# Fitting an antibody to exposed aromatics and mixed charges

How do you cover a patch of exposed aromatic rings when charges of both signs lie around it? The rings call for nonpolar company, while the charged groups and loop backbone need polar partners to replace any water they lose. That is our problem on this lipocalin-like domain-containing protein from Flavobacterium, and our binder is an antibody Fv.

Here is the target: MVLSLFTFANCKNNQDKILGGTWSIKEIRVNQKNFLPFLYVNTFGFHCEDKSAWFHASYFFESDKLANWEVVENNGIFDSIKIKSKIKIYNDSFKIKITKSTESEQLHLIMESKNVYISAYKIVDDY

And here is the starting antibody: VH: EVQLVQSGAEVKKPGESLKISCKGSGYSLTNGPVSWVRQMPGKGLEWMGFIFPSSSKTNYAPSFQGQVTISADKSISTAYLQWSSLKASDTAMYYCARLSENGLPGGYASWGQGTLVTVSS VL: DIQMTQSPSSLSASVGDRVTITCRASQSIDTMVAWYQQKPGKAPKLLIYAADDLESGVPSRFSGSGSGTDFTLTISSLQPEDFATYYCQQLYKLPFTFGQGTKVEIK

Predicted starting complex, target first:
């Protein structure tokens, strides 16, 4: 008797699949001030398989390649993400909006906490 | 709240080596950089460079590149500024400072008390 | 390197006066300016960051303004404890350069 075993390196749900990948930051505000000039690299990423996240260094903090993220449901809607990071500005809960450009097909992510606003476009899908 | 405590004043001769320290009192070095600032007698403030203690990555102002070494020992929450061969022109007050983590994008909210280095024949 | 030019280099004012110190960057630095007060024999003290944000514990008579290349520090009603040297600093691009300072003397 032979049992077939399948190992899947997959995102668990559609929201995780959409968020997984590399995002290019177009705008980041911290305490309502433009923060973009301080980033060494204007990208960040989510891995959907292990729910890890990575953030590049800035003039104010070192990189975090071992952050974690979790999509949070509110009233049946997955409209926020909780990020755990050693980097204080990312270590927060963010309300999210994801839209798709009709012209470019790029996914656009808005992430917003009390003190942080991020506008980003996906440039690489996870897997 | 972070306090930075620097090593005491130094009187040295040209050609001698020196290593001064900046310790985070009551608080370990955090994720942010530790910076060094020079103030020559009667002059303004000069940004020298910084170090990220966890990675030991540094950045130097061009005029200080190759003139000093910035280092850190994160296990004892201490950053260092070091000369291999002092010059009389190294006579100055040296401050360590840290960027604010709370009011980003911030300024230097925490400063050591300063270390006076006097280099004379 | 971004050069920060302060003016005036010194000034004298009376208690109660409004004092304005200016700082000009050699290129646009958005709002990435900090202002410091330094008294003789003491480390600098942060007053203002991000051009116009007041540091915790700093009296409200201190304020900052500006964006791009031109920035100001204002003391709305000068107090005897405000005589000091004031420095601006850009934190837009490494190295994080300071202005040359403005000495404020009380008449």
């Amino acid at each position: 008797m032979v049992l077939s075993l399948f190992t899947f390196a997959n995102c668990k749900n559609n929201q995780d699949k959409i968020l997984g990948g590399t995002w290019s930051i177009k705008e980041i505000r911290v305490n309502q001030k433009n923060f973009l000039p301080f980033l060494y690299v204007n990208t960040f990423g989510f891995h959907c398989e292990d729910k890890s996240a990575w953030f590049h260094a800035s003039y104010f903090f070192e990189s975090d390649k071992l952050a974690n993220w979790e999509v949070v449901e509110n009233n049946g809607i997955f409209d926020s993400i909780k990020i755990k990071s050693k980097i204080k500005i990312y270590n927060d809960s963010f309300k999210i909006k994801i839209t798709k450009s009709t012209e470019s097909e790029q996914l656009h992510l808005i992430m917003e906490s009390k003190n942080v606003y991020i506008s980003a476009y996906k440039i690489v899908d996870d897997y | 709240e972070v306090q930075l405590v620097q090593s005491g004043a130094e009187v040295k001769k040209p050609g001698e080596s020196l290593k001064i320290s900046c310790k985070g009192s009551g608080y370990s070095l955090t994720n942010g950089p530790v910076s060094w600032v020079r103030q020559m007698p009667g002059k303004g403030l000069e940004w020298m460079g910084f170090i990220f203690p966890s990675s030991s990555k540094t950045n130097y102002a061009p005029s200080f590149q190759g003139q000093v070494t910035i280092s850190a020992d994160k296990s004892i929450s201490t950053a260092y500024l070091q000369w291999s061969s002092l010059k009389a022109s190294d006579t100055a007050m040296y401050y360590c400072a840290r960027l604010s983590e709370n009011g980003l994008p911030g300024g230097y909210a925490s400063w050591g008390q300063g270390t006076l280095v006097t280099v004379s024949s | 390197d971004i050069q920060m030019t302060q003016s005036p280099s010194s000034l004298s004012a009376s208690v109660g006066d409004r004092v304005t110190i200016t700082c000009r960057a050699s290129q646009s630095i958005d709002t990435m300016v900090a202002w410091y007060q330094q008294k003789p024999g003491k480390a600098p003290k942060l007053l203002i960051y991000a051009a116009d944000d007041l540091e915790s514990g700093v009296p409200s008579r201190f304020s900052g303004s500006g964006s791009g290349t031109d920035f100001t520090l204002t003391i709305s009603s000068l107090q005897p404890e405000d005589f000091a040297t004031y420095y601006c600093q850009q934190l837009y691009k490494l190295p994080f350069t300071f202005g040359q300072g403005t000495k404020v003397e009380i008449k």

Every structure and effect we discuss is a computed prediction, and none has been checked by experiment.

I label antibody residues heavy or light, and unlabelled residues belong to the target. Numbering runs sequentially along each chain rather than following an antibody scheme. We compare each mutant with the parent, meaning the best design so far.

At the outset, heavy CDR-H1 and CDR-H2 hydrogen-bond to Glu62, while CDR-H3 lies against Phe60 and reaches Lys88. The light chain meets Lys33, Pro37, Phe38 and Tyr59.

## The CDR3 loops and their surroundings

We begin with heavy p.Leu104Tyr and light p.Leu91Met, and predicted binding is essentially unchanged. Heavy Leu104 contacts Phe60 and hydrogen-bonds through its backbone to Asn31, whereas the tyrosine rests against Val30 and Asn31. Light position 91 stays at the fringe. Elsewhere, light Asp53 gains a salt bridge to Lys33 while heavy Pro33 and heavy Pro105 lose packing, so gains and losses may cancel. We keep the parent.

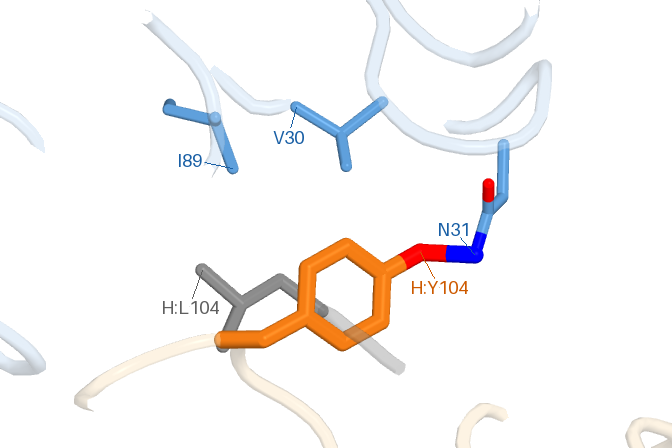
Heavy p.Leu104Tyr is shown with the old side chain in gray, overlaid on the new pose, the new one in orange, and target Val30, Asn31 and Ile89 in blue. The close-ups each come from a single predicted structure, whose polar contacts are dashed; the text counts only contacts that most of the models share.

Light p.Leu91Phe with light p.Leu94Pro is also predicted to bind about as well as the parent. The phenylalanine reaches Phe60, where light Leu91 only grazes Phe38, and the proline preserves the contact with Tyr59. Backbone hydrogen bonds from heavy Ser55 and heavy Leu104 disappear, perhaps offsetting the extra packing. Neither substitution is retained.

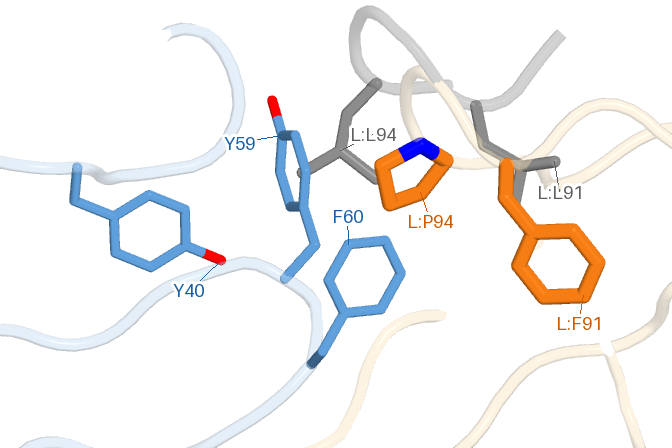
Light p.Leu91Phe and p.Leu94Pro appear with target Tyr40, Tyr59 and Phe60.

Now take heavy p.Asn102Tyr with light p.Ala50Tyr: this is a much poorer predicted binder. In the parent, heavy Asn102 skims Asn31 and Lys88, and light Ala50 sits against Lys33, hydrogen-bonding to it through the backbone. The mutant cannot be placed reliably on the target. The rings may be too bulky, but we have no dependable contacts to check that against.

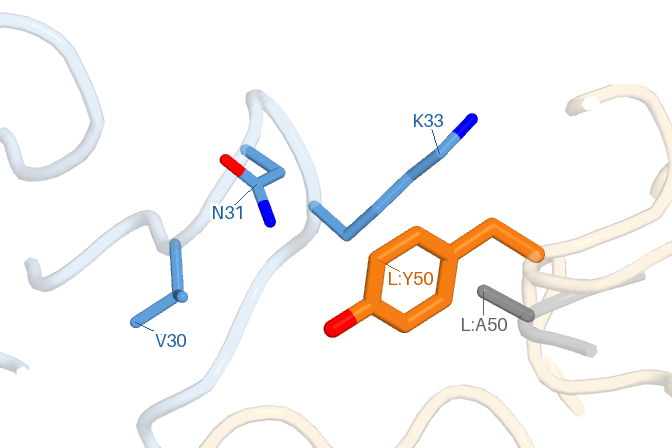
Light p.Ala50Tyr is drawn with target Val30, Asn31 and Lys33.

Heavy p.Pro33His together with heavy p.Gly103Ile is expected to enhance affinity greatly. The histidine trades proline's contact with Phe60 for a hydrogen bond to the Tyr59 backbone. Where the glycine only brushes Asn31, isoleucine settles among Val30, Lys88, Ile89 and Asn115. Heavy Leu104 shifts from Asn31 and Phe60 toward Val30. Covering nonpolar surface and satisfying a backbone group could both help, and we cannot divide the credit. This mutant becomes the parent.

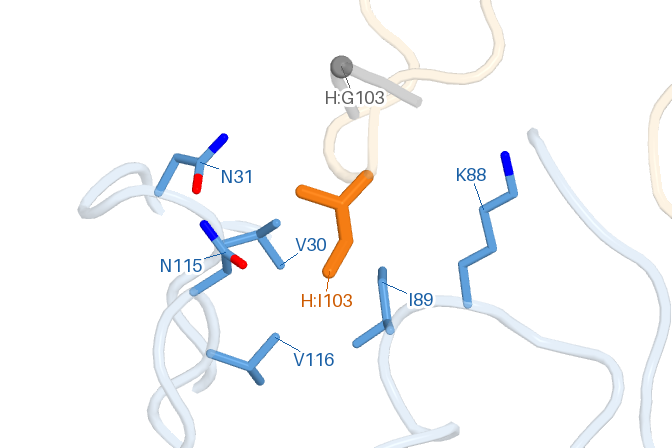
Heavy p.Gly103Ile, with the old antibody overlaid on the new pose, is shown among target Val30, Lys88, Ile89 and Asn115.

## Around Glu62, Lys33 and Tyr59

With heavy p.Ser55Pro and light p.Thr31Ser, predicted binding is much weaker. Heavy Ser55 hydrogen-bonds to Glu62; proline, with neither a hydroxyl nor a backbone NH, hardly engages it. Neighbouring heavy Ser54 switches from a side-chain to a backbone bond with Glu62. Since light Ser31 actually contacts Lys33 more than the threonine does, I suspect the proline, although the pair does not prove it.

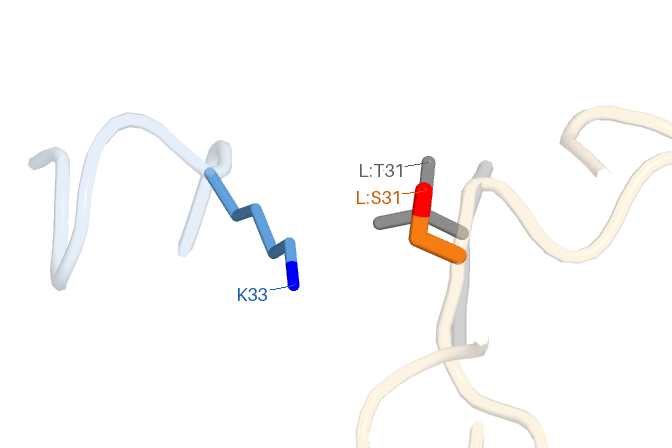
Light p.Thr31Ser is shown beside target Lys33.

Heavy p.Ser55Asp with light p.Asp53Gly is expected to reduce affinity. The new aspartate puts a negative charge beside Glu62, where serine offers a hydrogen bond. The glycine removes the salt bridge that light Asp53 makes with Lys33 in this parent. Either electrostatic change could account for the loss.

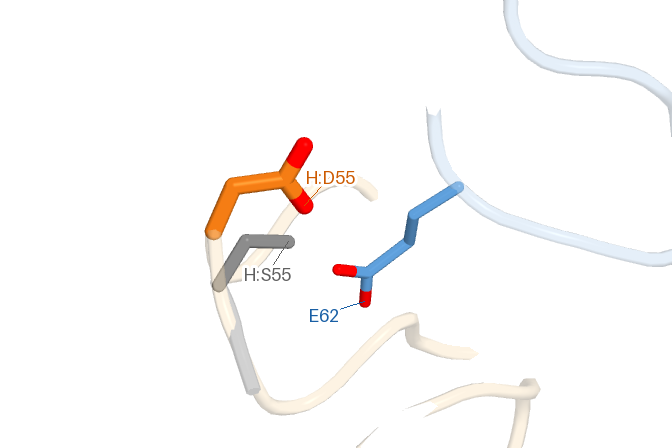
Heavy p.Ser55Asp is shown beside target Glu62.

Combine heavy p.Phe52Thr with light p.Tyr92Ala, and the antibody is predicted to bind far more weakly. Heavy Phe52 spans Phe60, Phe61 and Glu62, but threonine reaches only Glu62. Light Tyr92 covers Pro37 and Phe38, while alanine makes only glancing contacts. Light Ala50 also loses its bond to Lys33, and light Leu94 its packing with Tyr59. Removing both rings probably leaves too much surface uncovered.

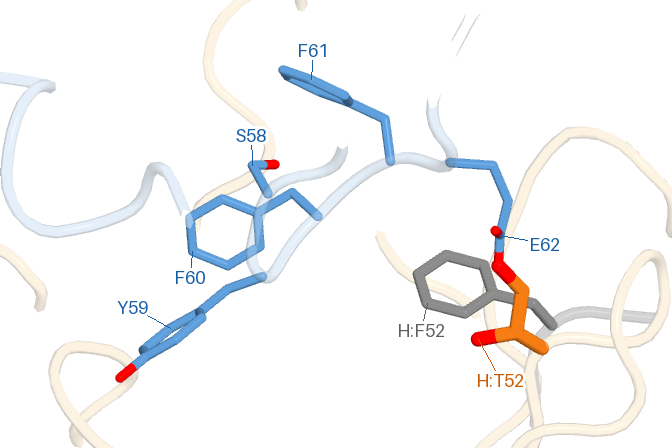
Heavy p.Phe52Thr appears with the target stretch from Ser58 to Glu62.

Heavy p.Pro105Val with light p.Ala50Asp is predicted to weaken binding severely. The parent's proline lies against Phe60, and its alanine against Lys33. You might expect aspartate to suit that lysine, but no trustworthy bound arrangement emerges. Lost loop rigidity and crowding near Lys33 are both only guesses.

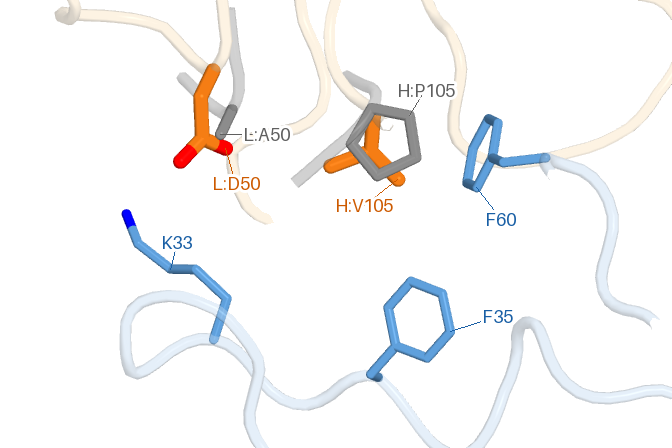
Heavy p.Pro105Val and light p.Ala50Asp are drawn with target Lys33, Phe35 and Phe60.

Light p.Leu94Ile, on its own, leaves expected affinity about where it is. Both isomers lean on Tyr59, as proline does, which suggests that this contact tolerates several nonpolar shapes. We keep the leucine.

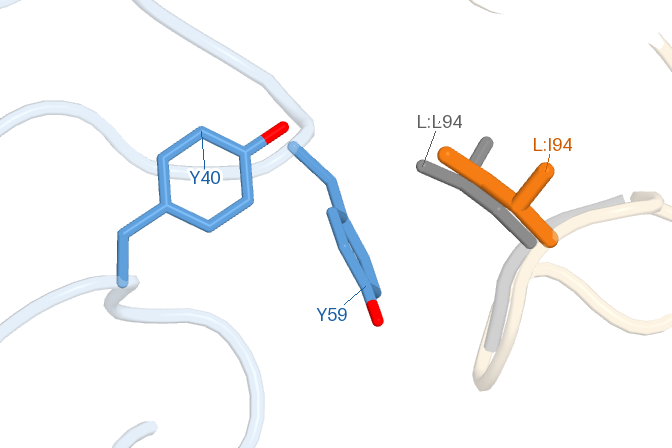
Light p.Leu94Ile appears with target Tyr40 and Tyr59.

The mutant carrying heavy p.Ser55Asn and light p.Thr31Val is a poorer predicted binder. Yet asparagine keeps a side-chain hydrogen bond to Glu62 and adds one through its backbone, and valine makes fuller contact with Lys33 than threonine does. The contacts do not explain this result.

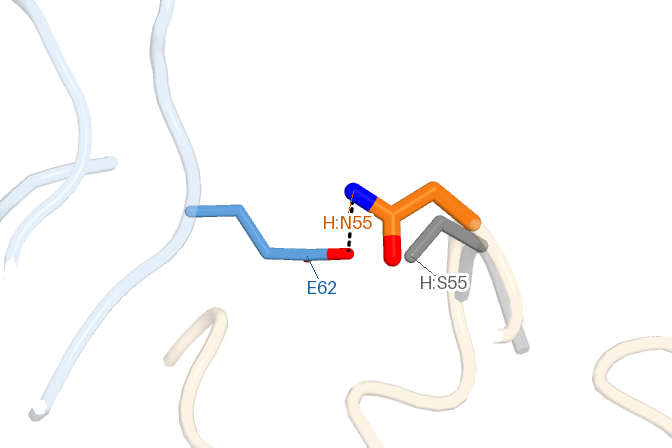
Heavy p.Ser55Asn is drawn with target Glu62.

For heavy p.Asn31Ser, predicted binding hardly changes. In this parent the asparagine rests against Lys86, and serine finds no lasting partner, so that contact seems to contribute little. The parent stays.

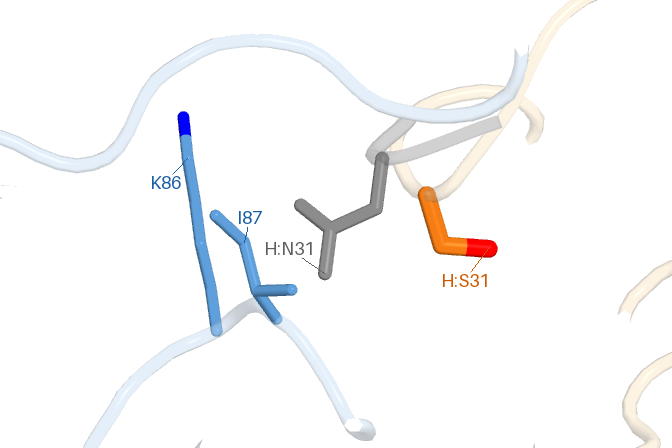
Heavy p.Asn31Ser is shown with target Lys86 and Ile87.

## The stretch from Val30 to Phe35

Heavy p.Leu104Trp with light p.Lys93Phe has no appreciable effect on expected affinity. Heavy Leu104 now contacts Val30, Lys33 and Phe35, and tryptophan extends that to Asn34 and Phe38. The phenylalanine lies against Tyr59, which the lysine scarcely reaches. More contact is apparently not enough by itself, and we carry neither forward.

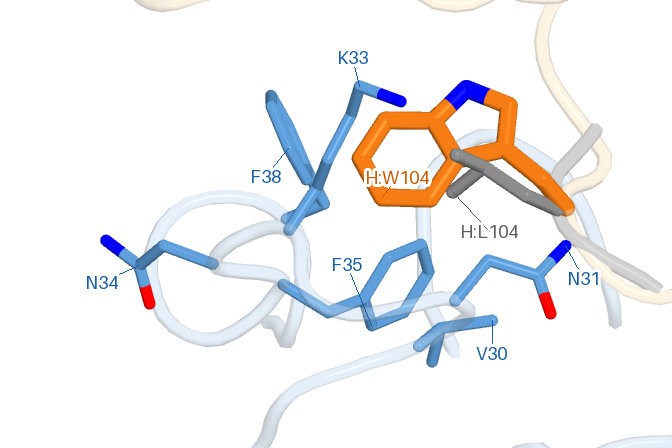
Heavy p.Leu104Trp appears among target Val30, Lys33, Asn34, Phe35 and Phe38.

Heavy p.Leu104Tyr, this time alone, is predicted to strengthen binding. Tyrosine keeps leucine's contacts with Val30, Lys33 and Phe35 and adds a hydrogen bond to the Asn34 backbone. Heavy Pro105 gains contact with Phe35, but it does so in the tryptophan mutant too, so the hydrogen bond is the likelier explanation.

Remember that this same tyrosine makes no such bond, and brings no gain, in our first mutant. Both the parent and the accompanying substitution differ there, so its value seems to depend on context. Here it joins the parent.

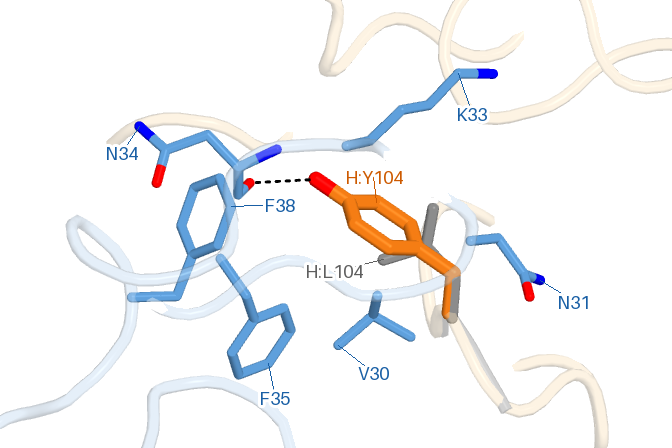
Heavy p.Leu104Tyr appears among target Val30, Lys33, Asn34 and Phe35.

## Phe60, Phe38 and their neighbours

With heavy p.Gly32Leu and heavy p.Leu99Val, the antibody is predicted to bind more tightly. The glycine only grazes Phe60, whereas leucine reaches Phe61, and the smaller valine maintains heavy position 99's contact with Phe60. Backbone-to-backbone hydrogen bonds form from heavy Asn31 to Glu62 and from heavy His33 to Phe60. These gains appear to outweigh losing the heavy Ser54 bond to Glu62 and the heavy Glu101 salt bridge to Lys88. Both substitutions go forward together.

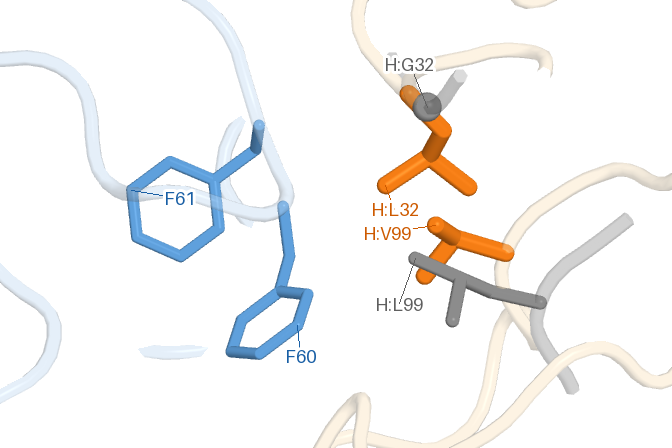
Heavy p.Gly32Leu and p.Leu99Val are shown with target Phe60 and Phe61.

Light p.Met32Leu with light p.Asp52His is expected to reduce affinity sharply. The flexible methionine touches both Phe38 and Phe60, while the branched leucine retains only Phe38. Histidine gives up aspartate's salt bridge and hardly meets Lys33. Either loss, or both, may be responsible.

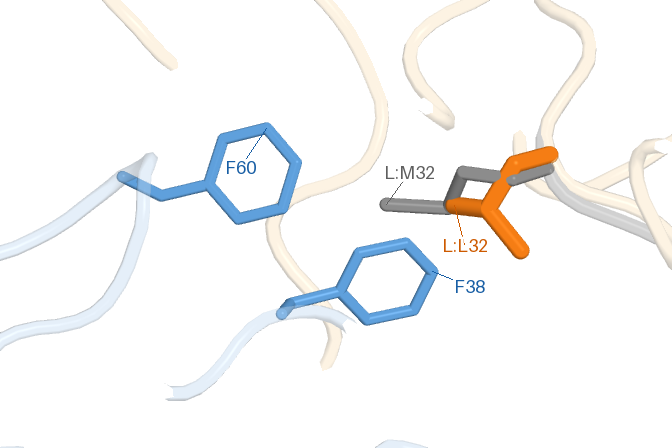
Light p.Met32Leu is drawn with target Phe38 and Phe60.

For light p.Leu91Phe with light p.Tyr92Trp, predicted binding is weaker. Light position 91 still meets Phe60, and light position 92 still covers Pro37 and Phe38, so the contacts offer no clear reason. The phenylalanine is tolerated in an earlier pair, which casts some suspicion on tryptophan, although that comparison involves another parent.

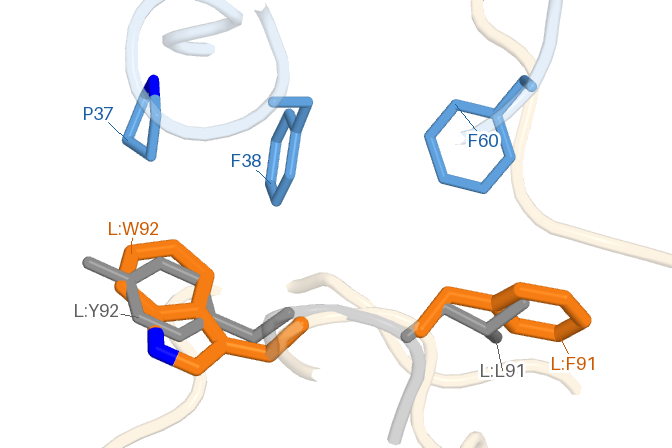
Light p.Leu91Phe and p.Tyr92Trp appear with target Pro37, Phe38 and Phe60.

Heavy p.Phe50Leu with heavy p.Tyr104Arg gives a far poorer predicted binder. Leucine loses the phenylalanine's faint contacts with Tyr40 and Tyr59. Arginine retains only Val30, giving up Lys33, Phe35 and the bond to Asn34. Heavy Ile103 also loses Lys88, and light Ala50 its bond to Lys33. A positive charge may sit badly near that lysine, though we cannot exclude a cost from the leucine.

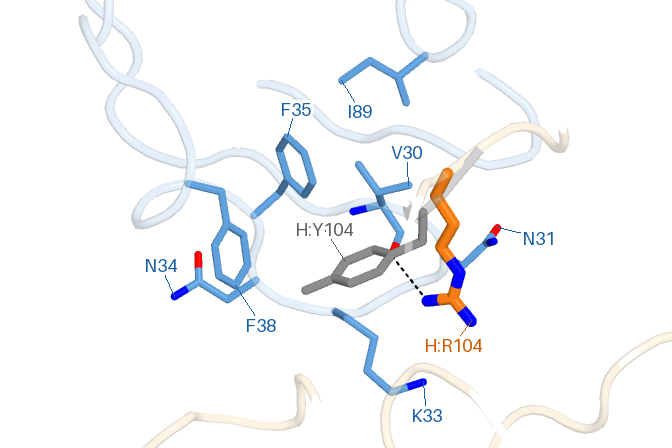
Heavy p.Tyr104Arg is shown among target Val30, Lys33, Asn34 and Phe35.

## The interface as a whole

Our best design carries heavy p.Gly32Leu, p.Pro33His, p.Leu99Val, p.Gly103Ile and p.Leu104Tyr, with the light chain unchanged. It is predicted to bind much more tightly than the starting antibody, and its interface is modelled with confidence.

Here is its sequence: VH: EVQLVQSGAEVKKPGESLKISCKGSGYSLTNLHVSWVRQMPGKGLEWMGFIFPSSSKTNYAPSFQGQVTISADKSISTAYLQWSSLKASDTAMYYCARVSENIYPGGYASWGQGTLVTVSS VL: DIQMTQSPSSLSASVGDRVTITCRASQSIDTMVAWYQQKPGKAPKLLIYAADDLESGVPSRFSGSGSGTDFTLTISSLQPEDFATYYCQQLYKLPFTFGQGTKVEIK

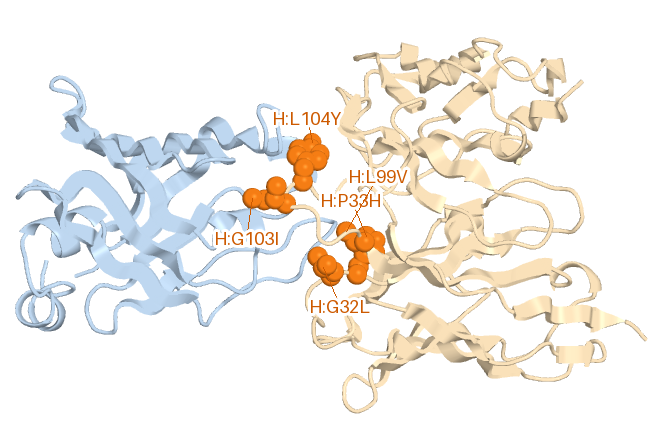
The final complex shows the target in pale blue, the antibody in pale orange and the substituted side chains as orange spheres.

So what does this target want? The predictions favor nonpolar cover for its aromatic rings. Heavy Phe52, heavy Val99, heavy Pro105 and light Met32 surround Phe60, heavy Leu32 meets Phe61, and light Tyr92 covers Pro37 and Phe38. A branched aliphatic residue at heavy 103 extends the cover to Val30 and Ile89, while light 94 accepts several nonpolar shapes against Tyr59.

They also favor rings that hydrogen-bond to target backbone: histidine at heavy 33 for Tyr59, and tyrosine at heavy 104 for Asn34. Only the tyrosine's benefit is seen in isolation; most other preferences rest on paired substitutions. At the charged edges, the favored arrangement keeps a small, neutral serine at heavy 55 for Glu62, with alanine at light 50 and aspartates at light 52 and 53 around Lys33.

The predictions argue against placing like charges near Glu62 or Lys33, removing the salt bridges to Lys33, or stripping away the aromatic cover. Nor do they reward bulk for its own sake: a larger side chain can touch more of this target without improving predicted binding.